Side-chain changes in a minibinder against an SRPBCC domain-containing protein

Target, an SRPBCC domain-containing protein: MTANATKRITFERTYTAPLEDVWELWTTKDGIESWWGPEGFSVTVHELDLRAGGLMRYAMTATAPDQVAGMKQAGLPLTSEARLTYSEVTPQRRLGYTTVVDFIQGVAPYDVSTLVELHPNGQAVRMVVTSDAMHSEEWTKRASQGLESQLGKLSKRFQR

Starting binder: SFFISIFLILRAFFRGIGDKELYNDLYNELNKEFDKAKNEEEAKKALKKFIKYMKKKIEEKKKQ

A model of the two together, with the target as the first chain:
Amino acid sequence: MTANATKRITFERTYTAPLEDVWELWTTKDGIESWWGPEGFSVTVHELDLRAGGLMRYAMTATAPDQVAGMKQAGLPLTSEARLTYSEVTPQRRLGYTTVVDFIQGVAPYDVSTLVELHPNGQAVRMVVTSDAMHSEEWTKRASQGLESQLGKLSKRFQR
Amino acid sequence: SFFISIFLILRAFFRGIGDKELYNDLYNELNKEFDKAKNEEEAKKALKKFIKYMKKKIEEKKKQ
């Protein structure tokens, strides 16, 4: 069964921070590595071609000691690679990117697109992140939880 | 996401061992455990349970 969800997941956050600082967290190697990826993993950016059609290729490595010990004992690798392709780069305003979901058994590979909008307002920046839903309600819930958790890490960068 | 990262890791494991029946079993169990998780903390606990299951299944395969 091939599912194509049309619902979108939207998160909005407002930061008292320079617009350039928020943009750099999304668009530079050091910025991305400082918050990107799930809790308990570190991220290394291997390629970053910031343009429409450009590739960001990165690795996520498990770092939480108790998880690492168990993963090693089970013979799991600690690192996985991921990539996204930028679809839109409008400096300090809009960043669009697409990932391919190709790891779901029984579901043909498909695209999930995400759009980051930055709306400056005085000394604040309102950030709106909108992402496609995934092929099922359960995976969409997982994606929503994951995105919310990631954005929480980004938000901590601006807490004072 | 944490969920996605673990599934990508499991796929890398499968590519290393090439045992599709084991991979399918582990994939289904991981998905089942993750369905129970309502937040990231529960997902971490689900992963621990999955790792125990995985170790058991691998040990059972060695004895067959």

All structures and all shifts in binding described here were predicted by computation, and none was checked by experiment.

Round 1. The starting binder, as first incumbent, received E40A/I51E in helix 3. E40 had hydrogen-bonded to target S149, and I51 had rested against target G70 and M71. Predicted binding after the changes was far worse than the incumbent's. No reliable bound arrangement emerged. A carboxylate facing nonpolar M71 was a plausible cause, though the lost hydrogen bond may also have mattered.

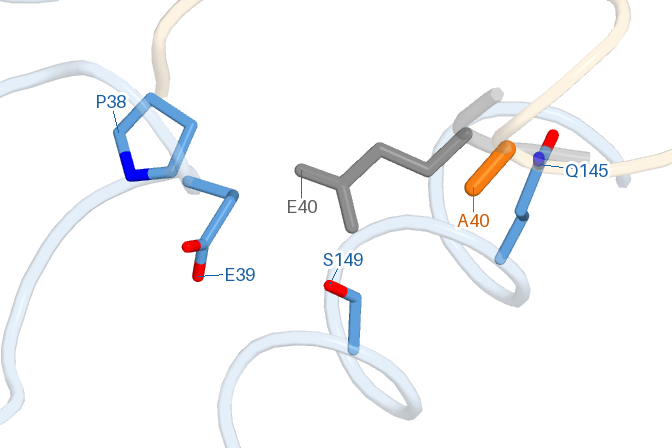
E40A overlaid on the earlier pose, with the old side chain gray, the new one orange, and target P38, E39, Q145 and S149 blue. These views use one predicted model apiece and draw its polar contacts as dashes; the text follows the consensus of the predictions, so the two can differ.

Round 2. L8K/R11K altered helix 1, where L8 had touched target F103, and R11 had formed a salt bridge with target D102 and a hydrogen bond to its backbone. The pair was predicted to roughly preserve affinity, and the incumbent stayed. Both lysines lay against F103, and K11 kept the backbone hydrogen bond without the salt bridge. Binder S1 and Y23 gained contacts with target G146 and Q105, respectively. Lysine's methylene chain probably supplied enough nonpolar surface to stand in for leucine.

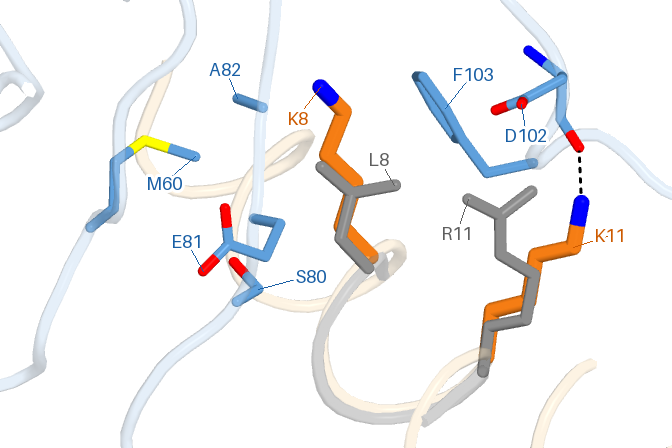
L8K/R11K with target M60, S80, D102 and F103.

Round 3. F3Y/N31Q changed two neighbours of target R142. F3, in helix 1, had leaned on it and on target W139, while N31, in helix 2, had hydrogen-bonded to it. Predicted binding went up, and the variant became the incumbent. Y3 kept both partners, whereas Q31 only grazed them. Tyrosine may suit a partly aromatic, partly charged patch, but the contacts did not explain the gain, and neither change was tested alone.

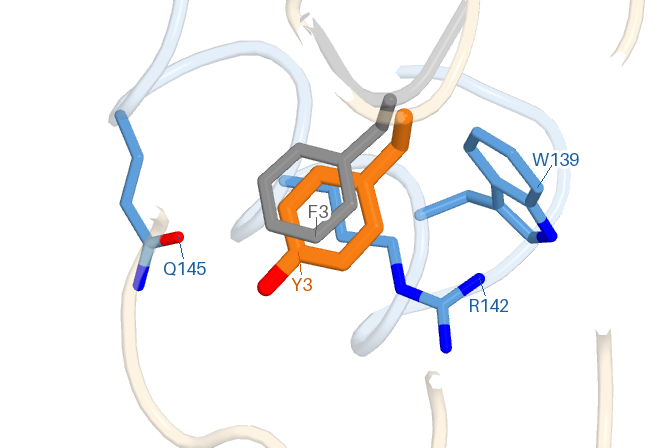
F3Y with target W139, R142 and Q145.

Round 4. F2L/F13Y replaced two phenylalanines of helix 1. F2 had contacted target F41 and Q67, and F13 had covered the target loop at G75, L76 and P77. Modelled binding was much poorer than the incumbent's, and the binder could not be placed with confidence. Removing the ring beside F41, or bringing a hydroxyl to a nonpolar loop, could have been responsible.

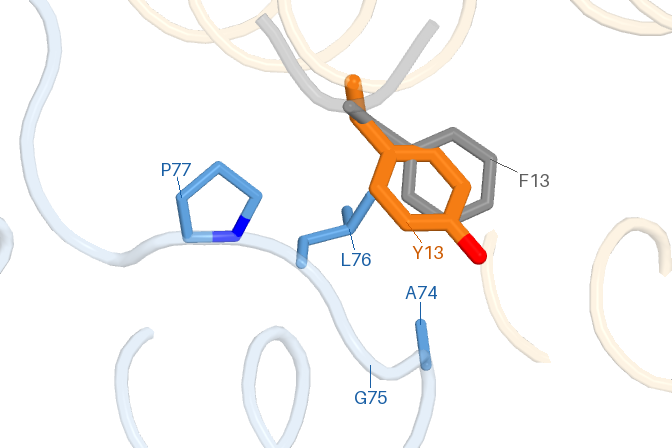
F13Y beside target A74, G75, L76 and P77.

Round 5. E40T/K55L fell in helix 3. In the incumbent, E40 only brushed target R142, Q145, G146 and S149, while K55 lay along target Q73 and A74, hydrogen-bonding to Q73. The changes were predicted to reduce affinity and were dropped. L55 kept both neighbours but lost the hydrogen bond, a possible source of the decline. T40 lightly touched target E39, which binder K44 now also contacted.

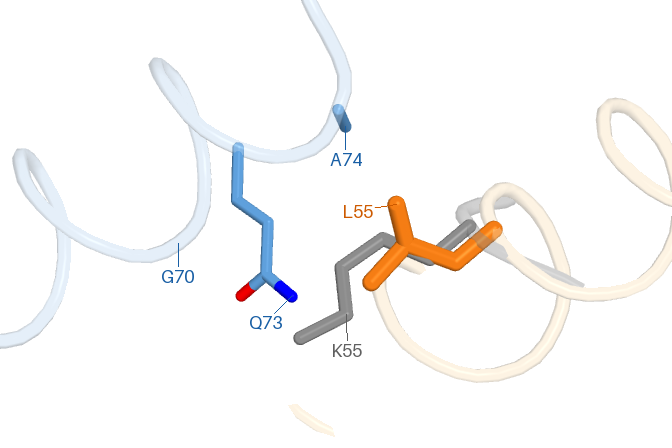
K55L with target G70, Q73 and A74.

Round 6. I4M/F13H changed helix 1, where I4 had sat against target F103 and F13 against target G75, L76 and P77. Computed binding fell steeply, leaving no dependable pose to inspect. As in round 4, a more polar ring at binder position 13 may have suited the loop poorly, although the flexible methionine could not be excluded as the cause.

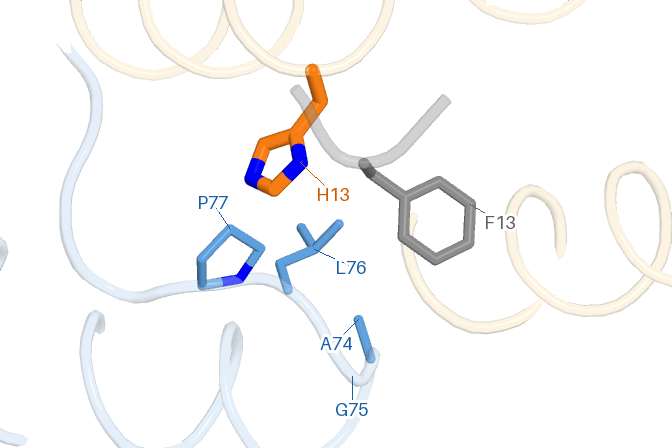
F13H beside target A74, G75, L76 and P77.

Round 7. F7A/I9M altered the middle of helix 1. F7 had spanned target F103 and W139, and I9 had nestled among target F41, M71, L76 and P77. Binding was predicted to be far weaker than the incumbent's, and the geometry of the complex was uncertain. Alanine would be expected to leave a gap beside the two aromatic rings, probably a greater disturbance than exchanging one nonpolar chain for another at position 9.

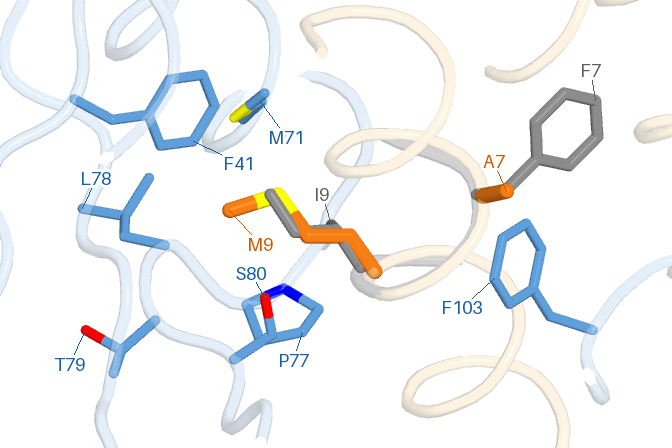
F7A/I9M with target F41, M71, P77 and F103.

Round 8. Q31L/F34Y was made in helix 2. Q31 had skimmed target W139 and R142, and F34 had shared a backbone hydrogen bond with R142. The pair was predicted to reduce affinity greatly. L31 settled against W139 and R142, and Y34 met R142 and hydrogen-bonded to target Q145. Binder S5, R11 and Y23 also gained contacts, with target P38, D102 and F103, respectively. However, binder Y3 lost target W139, binder I9 lost target L76, and R11 lost its hydrogen bond to the D102 backbone. The new contacts seemed to come at the expense of the seating of helix 1.

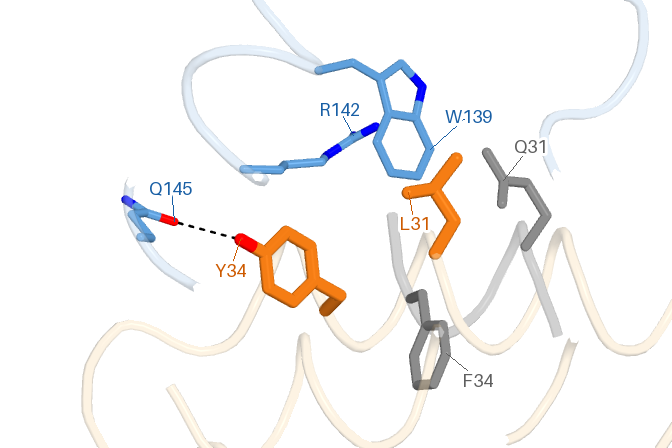
Q31L/F34Y with target W139, R142 and Q145.

Round 9. I4V/D35Y involved helices 1 and 2. I4 had touched target F103, and D35 had formed a salt bridge with target R142 while lying near the like charge of target E138. Predicted binding dropped sharply, with no trustworthy placement of the binder. Any relief of repulsion was presumably outweighed by losing the salt bridge, shortening the side chain beside F103, or both.

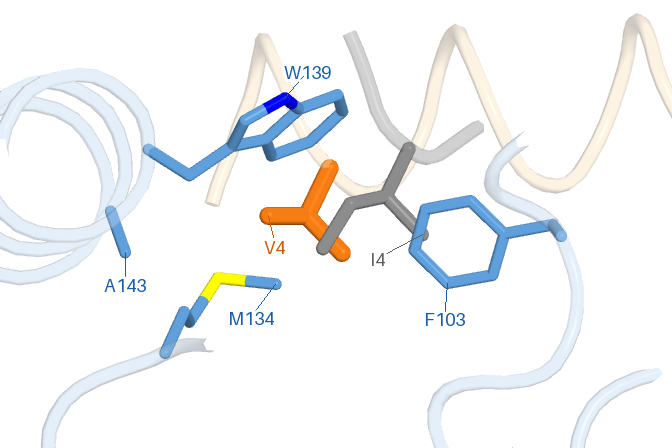
I4V with target F103, M134, W139 and A143.

Round 10. N24F/I51Y put aromatic rings into helices 2 and 3. N24 had hydrogen-bonded to target Q105, and I51 had adjoined target G70 and M71. Modelled binding was far below the incumbent's, and no convincing complex resulted. Phenylalanine could not reproduce the amide's hydrogen bond, and tyrosine may have been too bulky or polar for the close approach to the target helix.

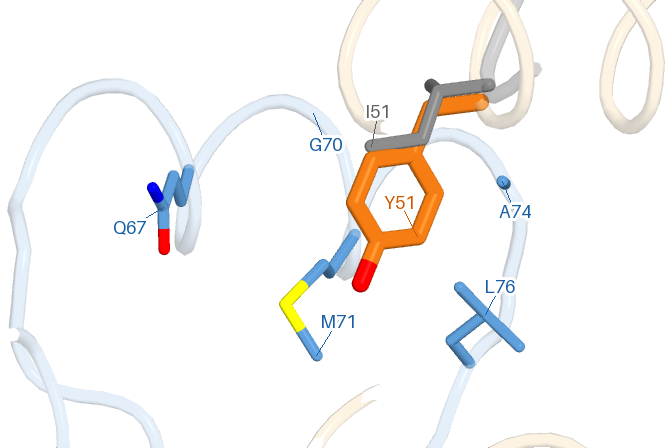
I51Y overlaid on the earlier pose, with target Q67, G70, M71, A74 and L76.

Round 11. Y3D/F7W changed two helix 1 residues that had shared target W139, with Y3 also reaching target R142 and F7 target F103. The changes were predicted to cost a great deal of affinity, and the binding mode was unresolved. Aspartate might in principle have paired with R142, but it gave up the ring's broad surface, while tryptophan may have overfilled the space that phenylalanine had occupied.

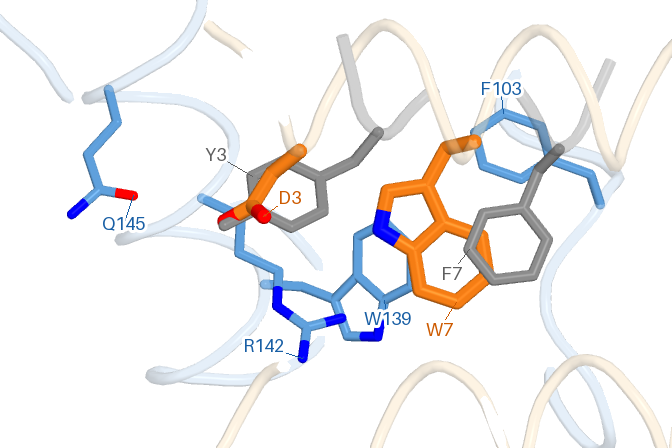
Y3D/F7W with target F103, W139, R142 and Q145.

Round 12. R11E/N39Q reversed a charge in helix 1 and lengthened a side chain in a binder loop. R11 had held both the side chain and the backbone of target D102, whereas N39 had scarcely reached target Q145. Computed binding went down markedly, and no reliable pose was found. Repulsion between the new glutamate and D102 was the likeliest explanation.

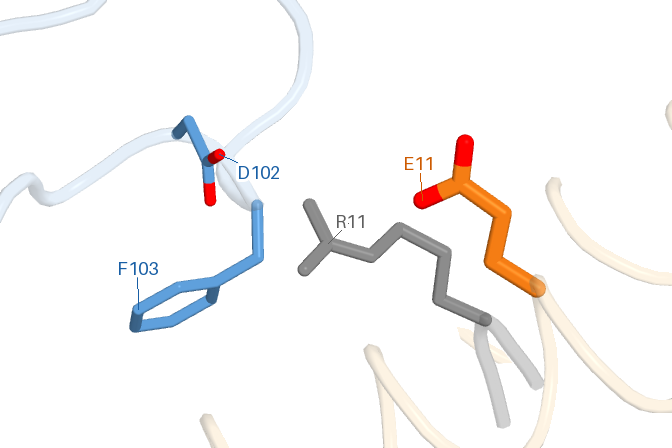
R11E overlaid on the earlier pose, with target D102 and F103.

Round 13. I9L/I51L exchanged isoleucines in helices 1 and 3 for their isomer. I9 had contacted target F41, M71, L76 and P77, and I51 target G70 and M71. Predicted binding was better than the incumbent's, and the variant took its place. L9 gave up P77, kept the others and reached target L78, T79 and S80, while L51 added target A74 and L76. Binder L10 now met target L76 and binder A12 met target P77, although binder F13 left target G75 and L76. Moving the branch point away from the backbone apparently improved the fit to this nonpolar region, but the two contributions could not be separated.

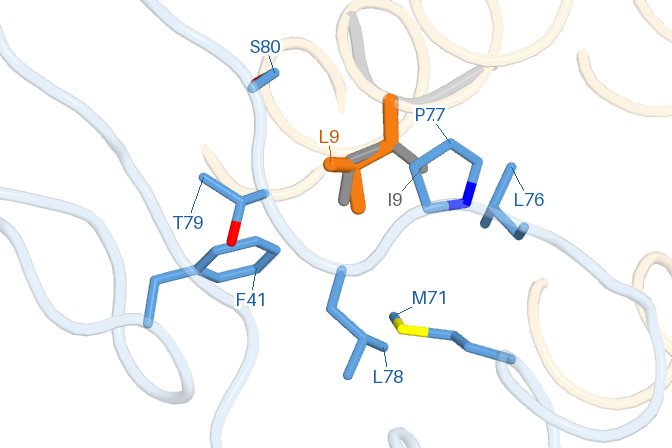
I9L with target F41, M71 and L76 through S80.

Round 14. I6P/N24Y was applied to the new incumbent. I6, in helix 1, had rested on target F41, and N24, in helix 2, had hydrogen-bonded to target Q105. The pair was predicted to weaken affinity severely, and the binder had no well-defined position. Proline, lacking a backbone NH, probably distorted helix 1, and a ring at position 24 may again have displaced a useful polar contact.

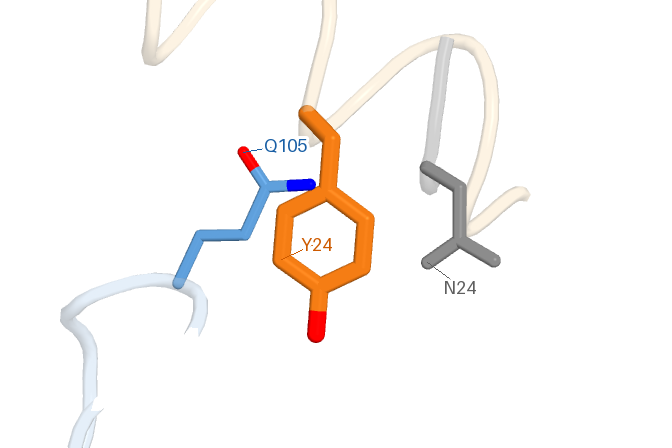
N24Y with target Q105.

Round 15. R11G/N39Y revisited R11, the helix 1 partner of target D102, and N39, the loop residue at the fringe of target Q145. Predicted binding fell a long way, without a credible bound structure. Glycine offered no side chain to D102 and tends to loosen helices, so either effect could have contributed, as could the added bulk in the loop.

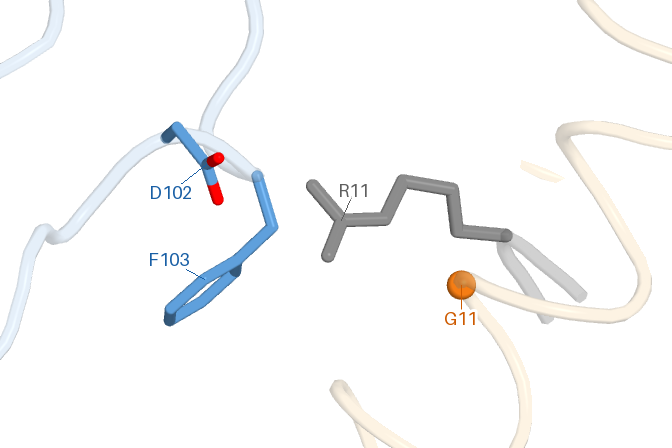
R11G overlaid on the earlier pose, with target D102 and F103.

Round 16. F2W/R11W placed two tryptophans in helix 1. F2 had lain against target F41 and Q67, and R11 had made its salt bridge and hydrogen bond with target D102. Binding was predicted to be much worse than the incumbent's, and new contacts could not be assigned with confidence. W11 had no charge to complement D102, and W2 may have crowded its neighbours.

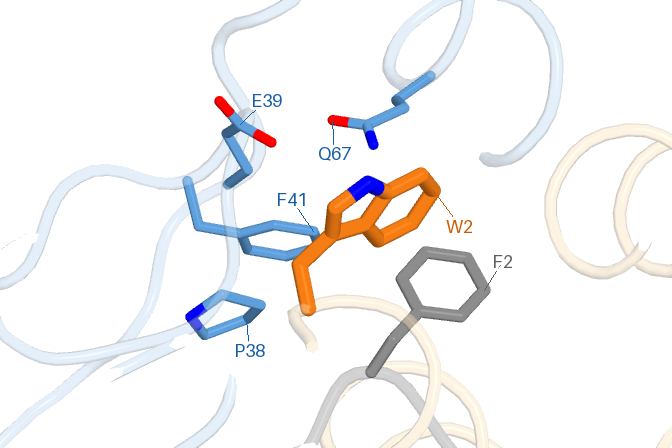
F2W with target P38, E39, F41 and Q67.

The best design overall was the incumbent from round 13, carrying F3Y/I9L/N31Q/I51L. It had a confidently modelled interface and was predicted to bind far better than the starting binder.

Final binder: SFYISIFLLLRAFFRGIGDKELYNDLYNELQKEFDKAKNEEEAKKALKKFLKYMKKKIEEKKKQ

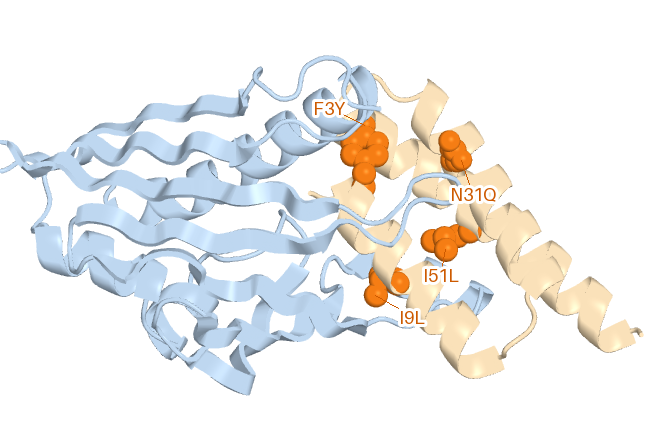
The whole final complex, with the target pale blue, the binder pale orange and the side chains that differ from the start as orange spheres.

The predictions favored a largely nonpolar helix 1 as the core of the interface. Binder F2 and I6 met target F41; binder Y3, I4 and F7 covered the patch around target F103 and W139; and binder F13 met target P77. Leucines at binder positions 9 and 51 were together preferred over isoleucines near target M71 and L76. Around this core, the favored designs kept a positive side chain at binder position 11 for target D102, an amide at 24 for target Q105, a carboxylate at 35 for target R142, and lysine at 55 beside target Q73.

Because all changes came in pairs, individual liabilities remained inferences. The predictions disfavored variants that removed or enlarged the rings at binder positions 2 and 7, removed the ring at 3, made 13 more polar, abolished the positive charge at 11, put an acid or a ring at 51, or introduced proline into helix 1. They also disfavored extra helix 2 contacts that came with lost contacts in helix 1.